# Nanobody substitutions against a viral endonuclease

The starting design was a nanobody (VHH) that sat against its target, an endonuclease from Prokaryotic dsDNA virus sp., mainly through CDR1 and CDR2.

Starting nanobody: EVQLVESGGGVVQPGGSLRLSCVASRIIDFLPVRAWYRQTPGNQRDWLATIIGESHKEYADSVKGRFTVSRDNAKNTVYLQMNSLRPEDTALYYCRDVTNDYWGQGTLVTVSS

Target: MSIRFENKKDLERENKAVSFFCKLYGFTFKKLGDNDVDFAIIKNNRIICYLEVKGRNRYLNDCYPLPVAIRKLLKLSDKRLNPVMLWACYDGIIFSRVELLKGEIKTGGRKPRVGSTNDIEIMAYYDKDKNLIEVKYEMQKL

Modelled complex:
């Protein structure tokens, strides 16, 4: 229900972000199914990590704190996966290994709808810190 | 714990070249981000160059075109090639593992006639 308003530009920004991330390190990627993490990251025909991407409708200089639902991080809890969280901002990306993320955990989420009491979820909020790596996209040349 | 050791500093005349090395005590080969900084007495450390992954490189305007950062993953080493050195490049040079916020102890570069 809440993702009904996601549009083509948001999906394109997320795909650009994953492609840019992979280019930095010489990786490729494979989109996984809807009930899985977003991507498997591949080098030398081996999966080397799993990656979750989230769009941020912000610029790098105005995107903190970065919120993530804890239930999404739990999909990435298997340390054998080397899980990576990636945020796709307008002008670049922010990424970190999930095991290095240090953030404030709070009860958050949407207010309950009429007839529901279970819309509250636990959120992690990540302030800017040394383990969050920001990479700005290159300025476009002629 | 990772230790970073810089080397290759020394005394050089203006216009000369030096190559600094930064060796990490253990392989850090997942999502590497390494950077070079320099510091003069009484001032904050100034960022110079960063290498992200295999080949993405960023430079401060003050050194762009004169300094080149590179990496040799087999040797766990990052380099800073410094050309056309000037007296104002005299400083203590540090490398940093940005991903884990480790710093080396520094290597001194002196540019003087």
């Amino acid at each position: 229900m809440s993702i009904r308003f996601e549009n083509k530009k948001d999906l394109e920004r997320e795909n650009k972000a994953v492609s840019f991330f992979c280019k930095l390190y010489g990786f490729t990627f494979k989109k996984l199914g809807d009930n899985d993490v977003d991507f498997a990251i591949i080098k030398n025909n081996r999966i080397i990590c799993y990656l979750e991407v989230k769009g941020r409708n912000r610029y790098l200089n105005d995107c903190y704190p970065l919120p993530v639902a804890i239930r999404k991080l739990l999909k990435l809890s298997d340390k054998r996966l080397n899980p990576v969280m990636l945020w796709a901002c307008y002008d670049g990306i922010i990424f970190s290994r999930v095991e290095l993320l240090k953030g404030e955990i709070k009860t958050g989420g949407r207010k309950p709808r009429v007839g529901s009491t279970n819309d509250i979820e636990i959120m992690a909020y990540y302030d800017k810190d040394k383990n969050l790596i920001e990479v700005k996209y290159e300025m476009q040349k002629l | 714990e990772v230790q970073l050791v810089e080397s290759g500093g020394g005394v050089v005349q203006p216009g000369g070249s030096l190559r600094l090395s930064c060796v990490a005590s253990r392989i850090i080969d997942f999502l590497p981000v390494r950077a070079w900084y320099r510091q003069t007495p009484g001032n904050q450390r100034d960022w110079l160059a960063t290498i992200i992954g295999e080949s993405h490189k960023e430079y401060a305007d003050s050194v762009k075109g004169r300094f080149t950062v590179s990496r040799d993953n087999a040797k766990n080493t990052v380099y800073l090639q410094m050309n056309s050195l000037r007296p104002e490049d005299t400083a203590l040079y540090y490398c940093r593992d940005v991903t884990n916020d480790y710093w080396g102890q520094g290597t001194l570069v002196t540019v003087s006639s």

Numbering is sequential along each chain, not an antibody scheme. In CDR1, binder F30 lay against target C49, N82, V84 and R97, and binder L31 sat among target F21, Y25, F27, F95 and R97. Binder P32 hydrogen-bonded through its backbone to target Y25, and binder V33 touched target I133. In CDR2, binder E54 paired backbones with target L24, and binder H56 rested on target L24 and V135. CDR3 reached target K130 through binder D101.

All structures and outcomes here were computed by a model, and none was measured in an assay. Each design was compared with its parent, the best design up to that point.

## 1. V98I and T99Q

Substituting V98I and T99Q in CDR3 improved predicted binding, and this design became the parent. The old residues had only grazed the target. Binder I98 now rested on target I133, while binder Q99 hydrogen-bonded to target S96 and the backbones of target R97 and N131. The longer side chains probably closed a gap, though their contributions were not separated.

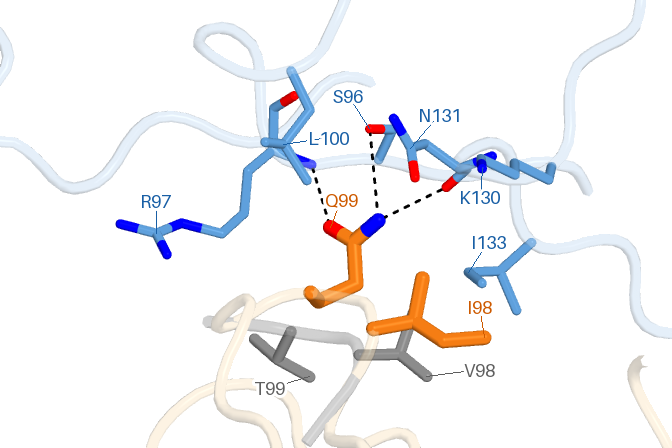
V98I and T99Q, with the old binder laid onto the new pose, showing old side chains in gray, new ones in orange and target residues including S96, R97, N131 and I133 in blue. Dashes in these pictures mark polar contacts in a single prediction; the text goes by what most predictions agree on, which may be fewer bonds.

## 2. Q99Y

Q99Y lowered predicted affinity and was not kept. Tyrosine lay against target S96, R97, L100 and I133 but made none of glutamine's hydrogen bonds, and binder I98 lost contact with target I133. The ring's packing apparently could not replace the amide's polar contacts.

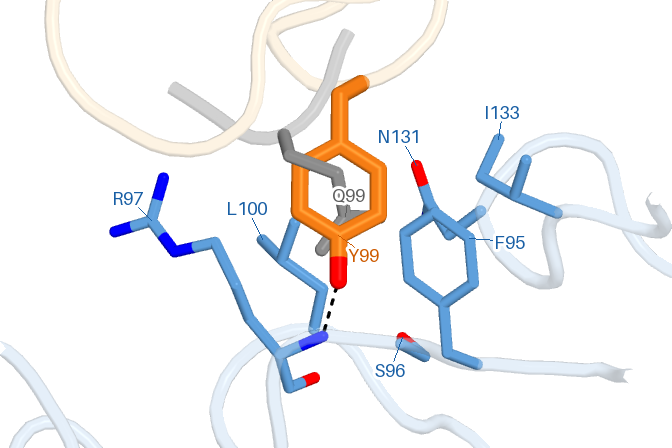
Q99Y beside target S96, R97, L100 and I133.

## 3. E58D and Q99N

With E58D in CDR2 and Q99N in CDR3, the modelled interaction got weaker, so the parent stayed. Each substitution shortened a side chain by one carbon. Binder position 58 lost its faint contact with target E134. Binder N99 still touched target R97 and I133, but the hydrogen bonds were gone, suggesting that the shorter amide could not reach its partners.

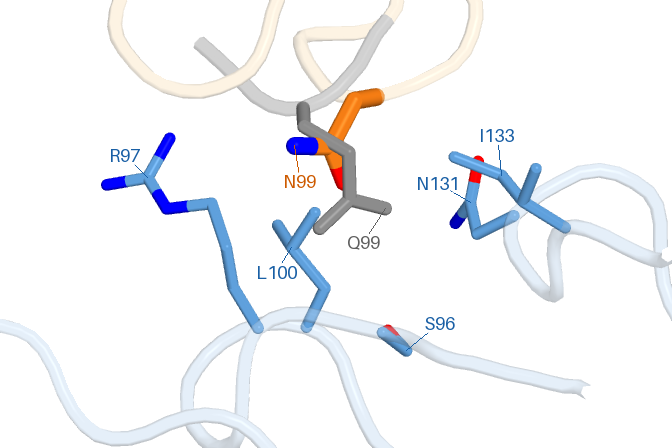
Q99N with target S96, R97, N131 and I133.

## 4. H56R

H56R in CDR2 gave a predicted gain and was carried forward. Arginine kept histidine's contacts with target L24 and V135, reached target M139, and hydrogen-bonded to the backbones of target K136 and E138. Its long side chain ends in donors suited to backbone carbonyls, which plausibly explains the gain. Nearby, binder Y59 gained a backbone hydrogen bond to target Q140, and binder framework residue K64 met target L142, engaging more of the target's C-terminal tail.

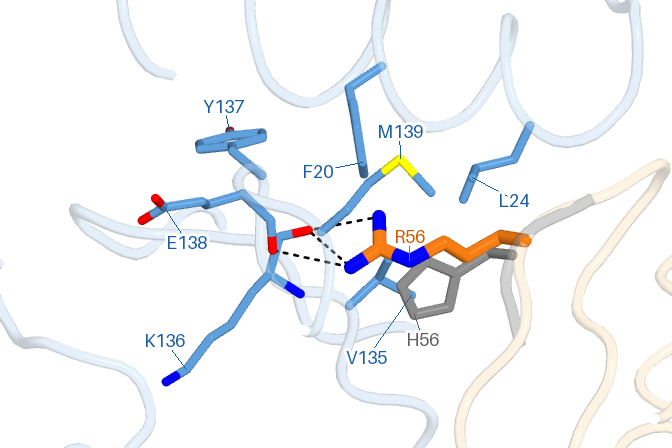
H56R with target L24, V135, K136, E138 and M139.

## 5. F30Y and L31Y

The CDR1 pair F30Y and L31Y greatly reduced predicted binding and was dropped. Binder Y31 spread onto target C49, N82 and V84, where binder F30 had sat, and binder Y30 was left touching target I48. In CDR3, hydrogen bonds from binder R96 to target N131 and from binder Q99 to target S96 disappeared. The larger, more polar pair may have shifted the nanobody's seat on this mostly hydrophobic patch.

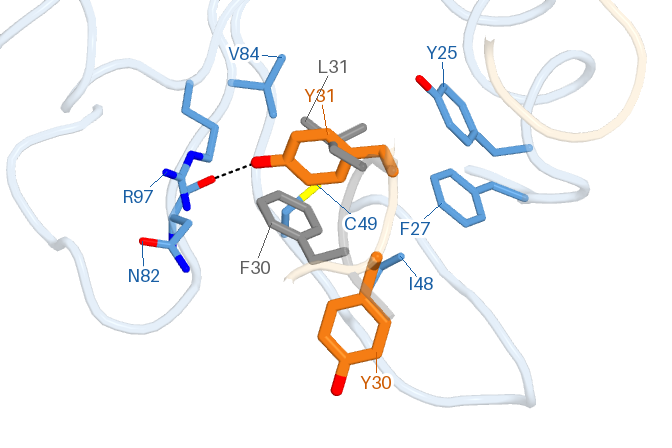
F30Y and L31Y among target Y25, I48, C49, N82 and V84.

## 6. Q99N

Q99N on its own made the nanobody less likely to bind, by the model, and glutamine was retained. Asparagine touched only target R97, whereas glutamine had hydrogen-bonded to target S96, R97 and N131 and leaned on target I133. Since both side chains end in an amide, reach is the likely difference.

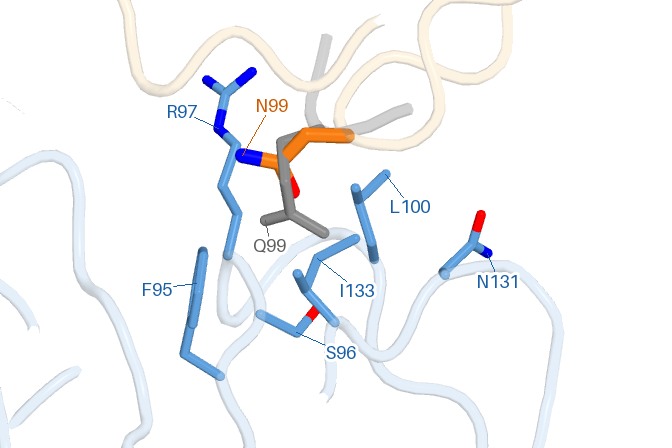
Q99N near target F95, S96, R97, N131 and I133.

## 7. L31W and E54H

Combining L31W with E54H brought a large predicted loss, and neither was kept. Tryptophan added contacts with target V84 and S96 and a backbone hydrogen bond to target Y25, but binder P32 lost its own bond to that tyrosine. Binder H54 kept the backbone pairing with target L24 while giving up glutamate's salt bridge to target K43. Binder R96 and I98 also let go of target N131. Crowding in CDR1, the missing negative charge or both could be responsible.

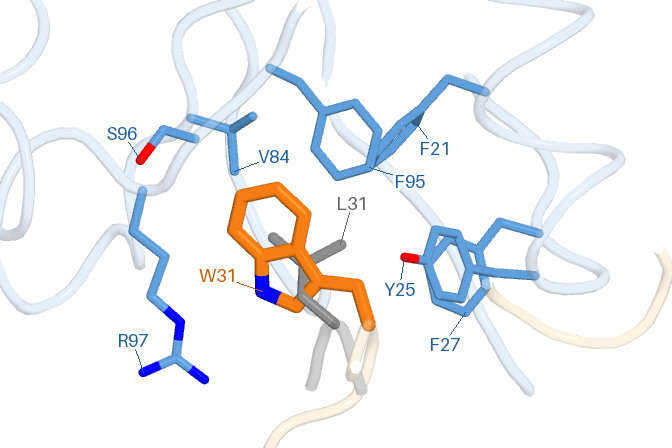
L31W among target F21, Y25, V84, F95 and R97.

## 8. I52Y and E54S

Predicted affinity was much lower after I52Y and E54S in CDR2, leaving the parent in place. Binder I52 had spanned target Y25 and I133, while tyrosine lay on target I133 and V135. Binder S54 still bonded to the backbone of target L24, but lost the contact with target Y25 and the salt bridge to target K43. Both positions thus withdrew from target Y25, a plausible cost that cannot be assigned to either alone.

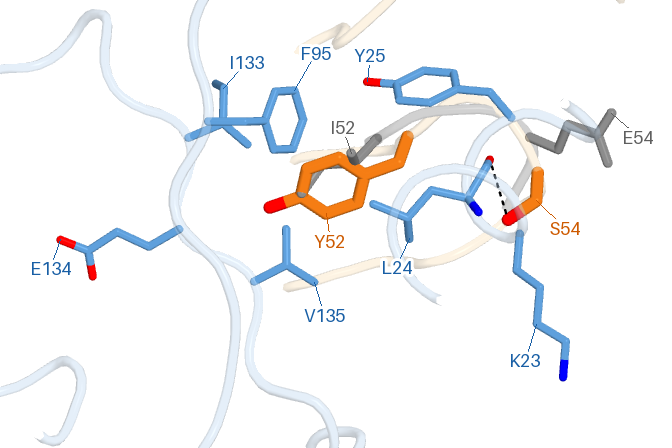
I52Y and E54S with target L24, Y25, I133 and V135.

## 9. R56Y and I98V

R56Y with I98V made the modelled interaction far weaker, and the pair was discarded. Tyrosine touched target L24, V135 and E138 without arginine's hydrogen bonds to the target backbone, and binder Y59 and K64 released the tail. The smaller binder V98 kept target I133 but lost target N131. A new salt bridge between binder D101 and target K130 evidently did not compensate.

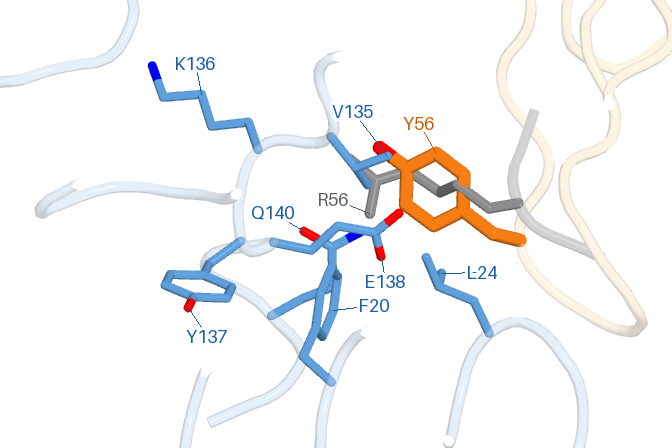
R56Y beside target L24, V135, K136 and E138.

## 10. I98E and Q99W

I98E and Q99W together sharply reduced predicted binding and were not carried forward. The model could not place this nanobody reliably, so there were no new contacts to interpret. Judging from the parent, glutamate would put a charge beside hydrophobic target I133, and tryptophan would replace a well-connected amide with a bulky ring.

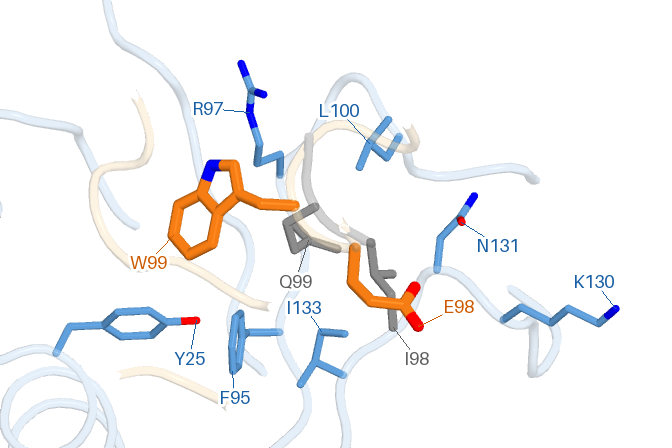
I98E and Q99W laid onto the parent's pose, with target F95, R97, N131 and I133.

## 11. F30I

F30I left predicted binding essentially unchanged, and the parent kept phenylalanine. Isoleucine held on to target N82 and R97 and exchanged target C49 and V84 for I48. Binder R96 and I98 lost target N131 with no clear net cost. Binder position 30 therefore seemed to accept a hydrophobic side chain without an aromatic ring.

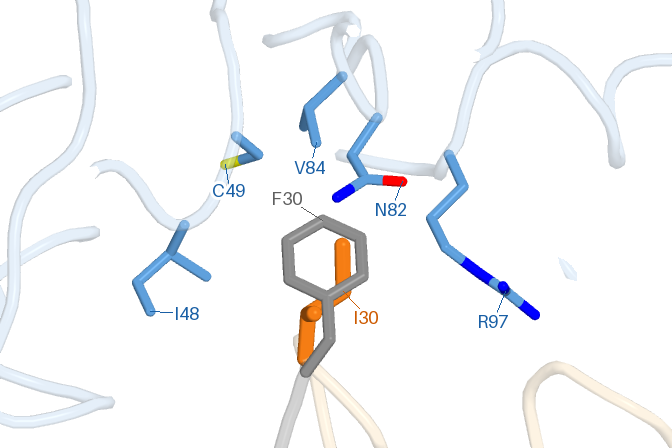
F30I with target I48, C49, N82, V84 and R97.

## 12. L31R and E58L

The design carrying L31R and E58L was far less likely to bind, by the model, and was set aside. Its placement was too uncertain for contacts to explain the result. In the parent, binder E58 only brushed target Q140, while binder L31 nestled against target F21, Y25, F95 and R97. Burying a positive charge among those rings, beside another arginine, is a plausible cause, though it was not tested alone.

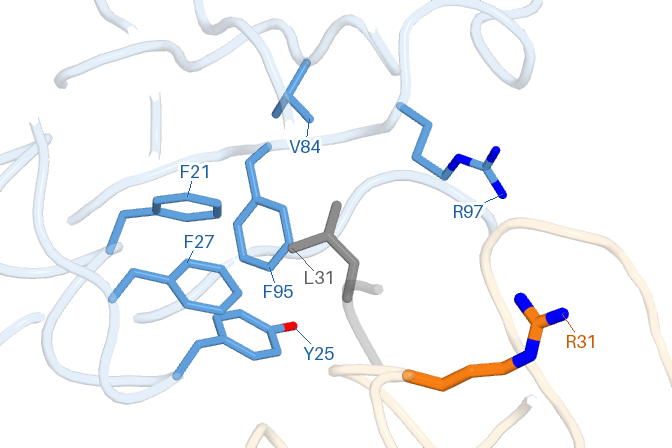
L31R laid onto the parent's pose, among target F21, Y25, F95 and R97.

## 13. I52W and Y59M

I52W and Y59M in CDR2 produced a large predicted loss, so the parent stood. Tryptophan touched target V135 in place of isoleucine's partners, target Y25 and I133. Methionine made no lasting contact where tyrosine had held target Q140 and L142, and binder R56 lost its bond to the backbone of target E138. An oversized side chain at binder position 52 and a looser hold on the tail may both have contributed.

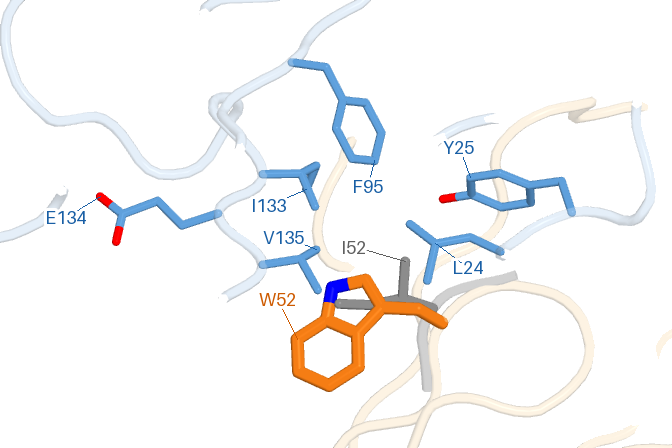
I52W near target Y25, F95, I133 and V135.

## 14. E58Q and Y59W

With E58Q and Y59W, predicted affinity was higher, and this design became the parent. Binder E58 had hardly engaged the target, but glutamine hydrogen-bonded to the backbone of target E134 and rested on target V135. A neutral amide can donate a hydrogen bond and may sit more easily near an acidic residue. Binder W59 kept the backbone bond to target Q140 and the contact with target L142, and its broader ring also lay against target Q140. Either substitution, or both, could account for the gain.

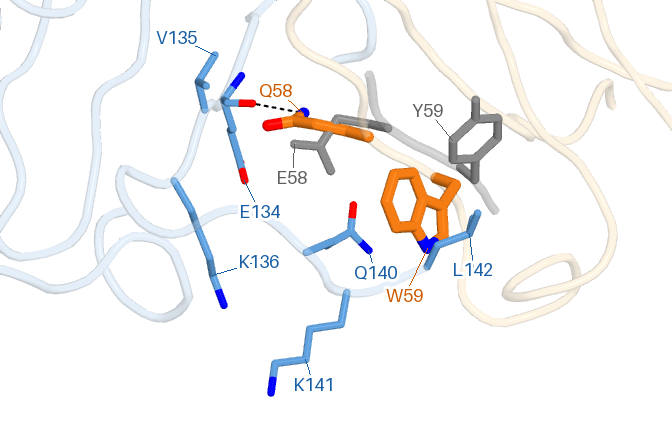
E58Q and Y59W with target E134, V135, Q140 and L142.

## 15. L31M and R96A

L31M and R96A made no clear difference to the modelled interaction and were not adopted. Flexible methionine kept leucine's contacts with target F21, Y25 and R97 and added target V84 and F95. Alanine removed the hydrogen bond from binder position 96 to target N131. The substitutions may each have been neutral, or their effects may have cancelled.

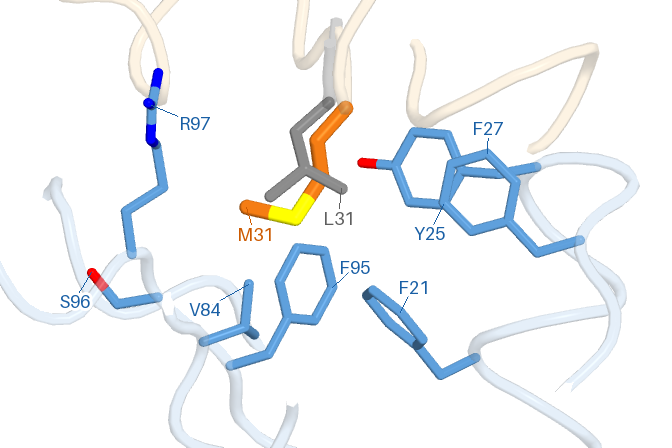
L31M among target F21, Y25, V84, F95 and R97.

## 16. N100W

After N100W in CDR3, predicted affinity was about the same, and the parent was retained. Asparagine's hydrogen bond to target R97 gave way to tryptophan lying against that residue. Binder F30 also picked up target I48, and binder Q99 reached target L100. The added packing appeared roughly to balance the lost bond.

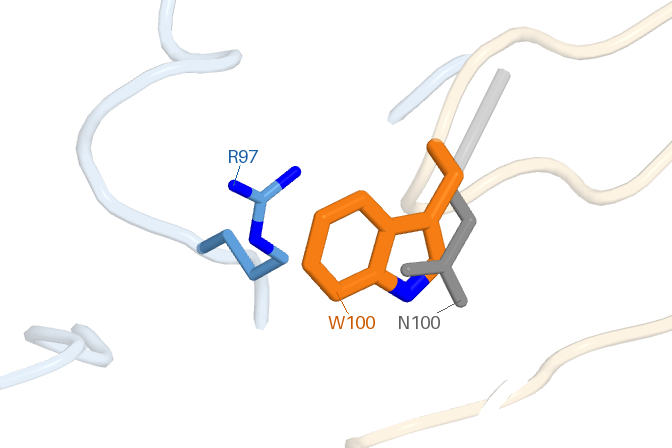
N100W beside target R97.

## The resulting nanobody

Design 14 was the best overall, with predicted binding much improved over the start. It carried H56R, E58Q, Y59W, V98I and T99Q.

Its sequence: EVQLVESGGGVVQPGGSLRLSCVASRIIDFLPVRAWYRQTPGNQRDWLATIIGESRKQWADSVKGRFTVSRDNAKNTVYLQMNSLRPEDTALYYCRDIQNDYWGQGTLVTVSS

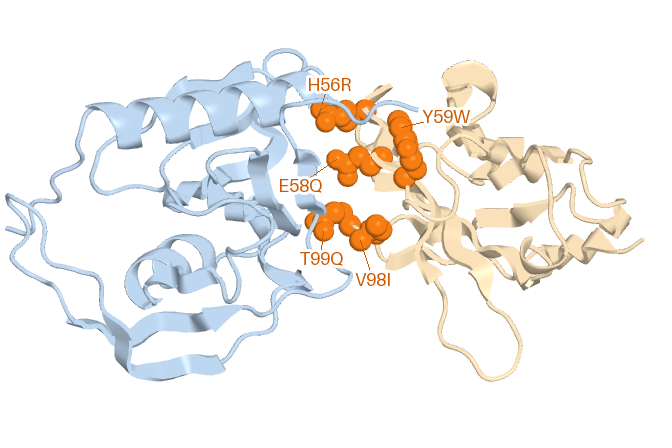
The whole final complex, with the target in pale blue, the binder in pale orange and side chains that differ from the start as orange spheres.

## What this target wants from a binder

The predictions favored long polar side chains that hydrogen-bond to the target backbone. Single substitutions supported arginine at binder position 56, facing target K136 and E138, and glutamine at binder position 99, facing target S96, R97 and N131. Asparagine and tyrosine at 99 both lowered predicted affinity. Binder Q58 and W59, along the target's last strand and tail, and binder I98, on target I133, were favored within pairs.

Around target F21, Y25, F95 and I133, the model preferred medium-sized hydrophobic side chains: leucine or methionine at binder position 31 and isoleucine at 52. Binder position 30 accepted phenylalanine or isoleucine, and 100 accepted asparagine or tryptophan.

The predictions argued against large aromatics at binder positions 31 and 52, arginine at 31, glutamate at 98, tryptophan at 99, tyrosine at 56, methionine at 59 and replacement of binder E54. All of these came in paired substitutions, so their individual costs remain uncertain.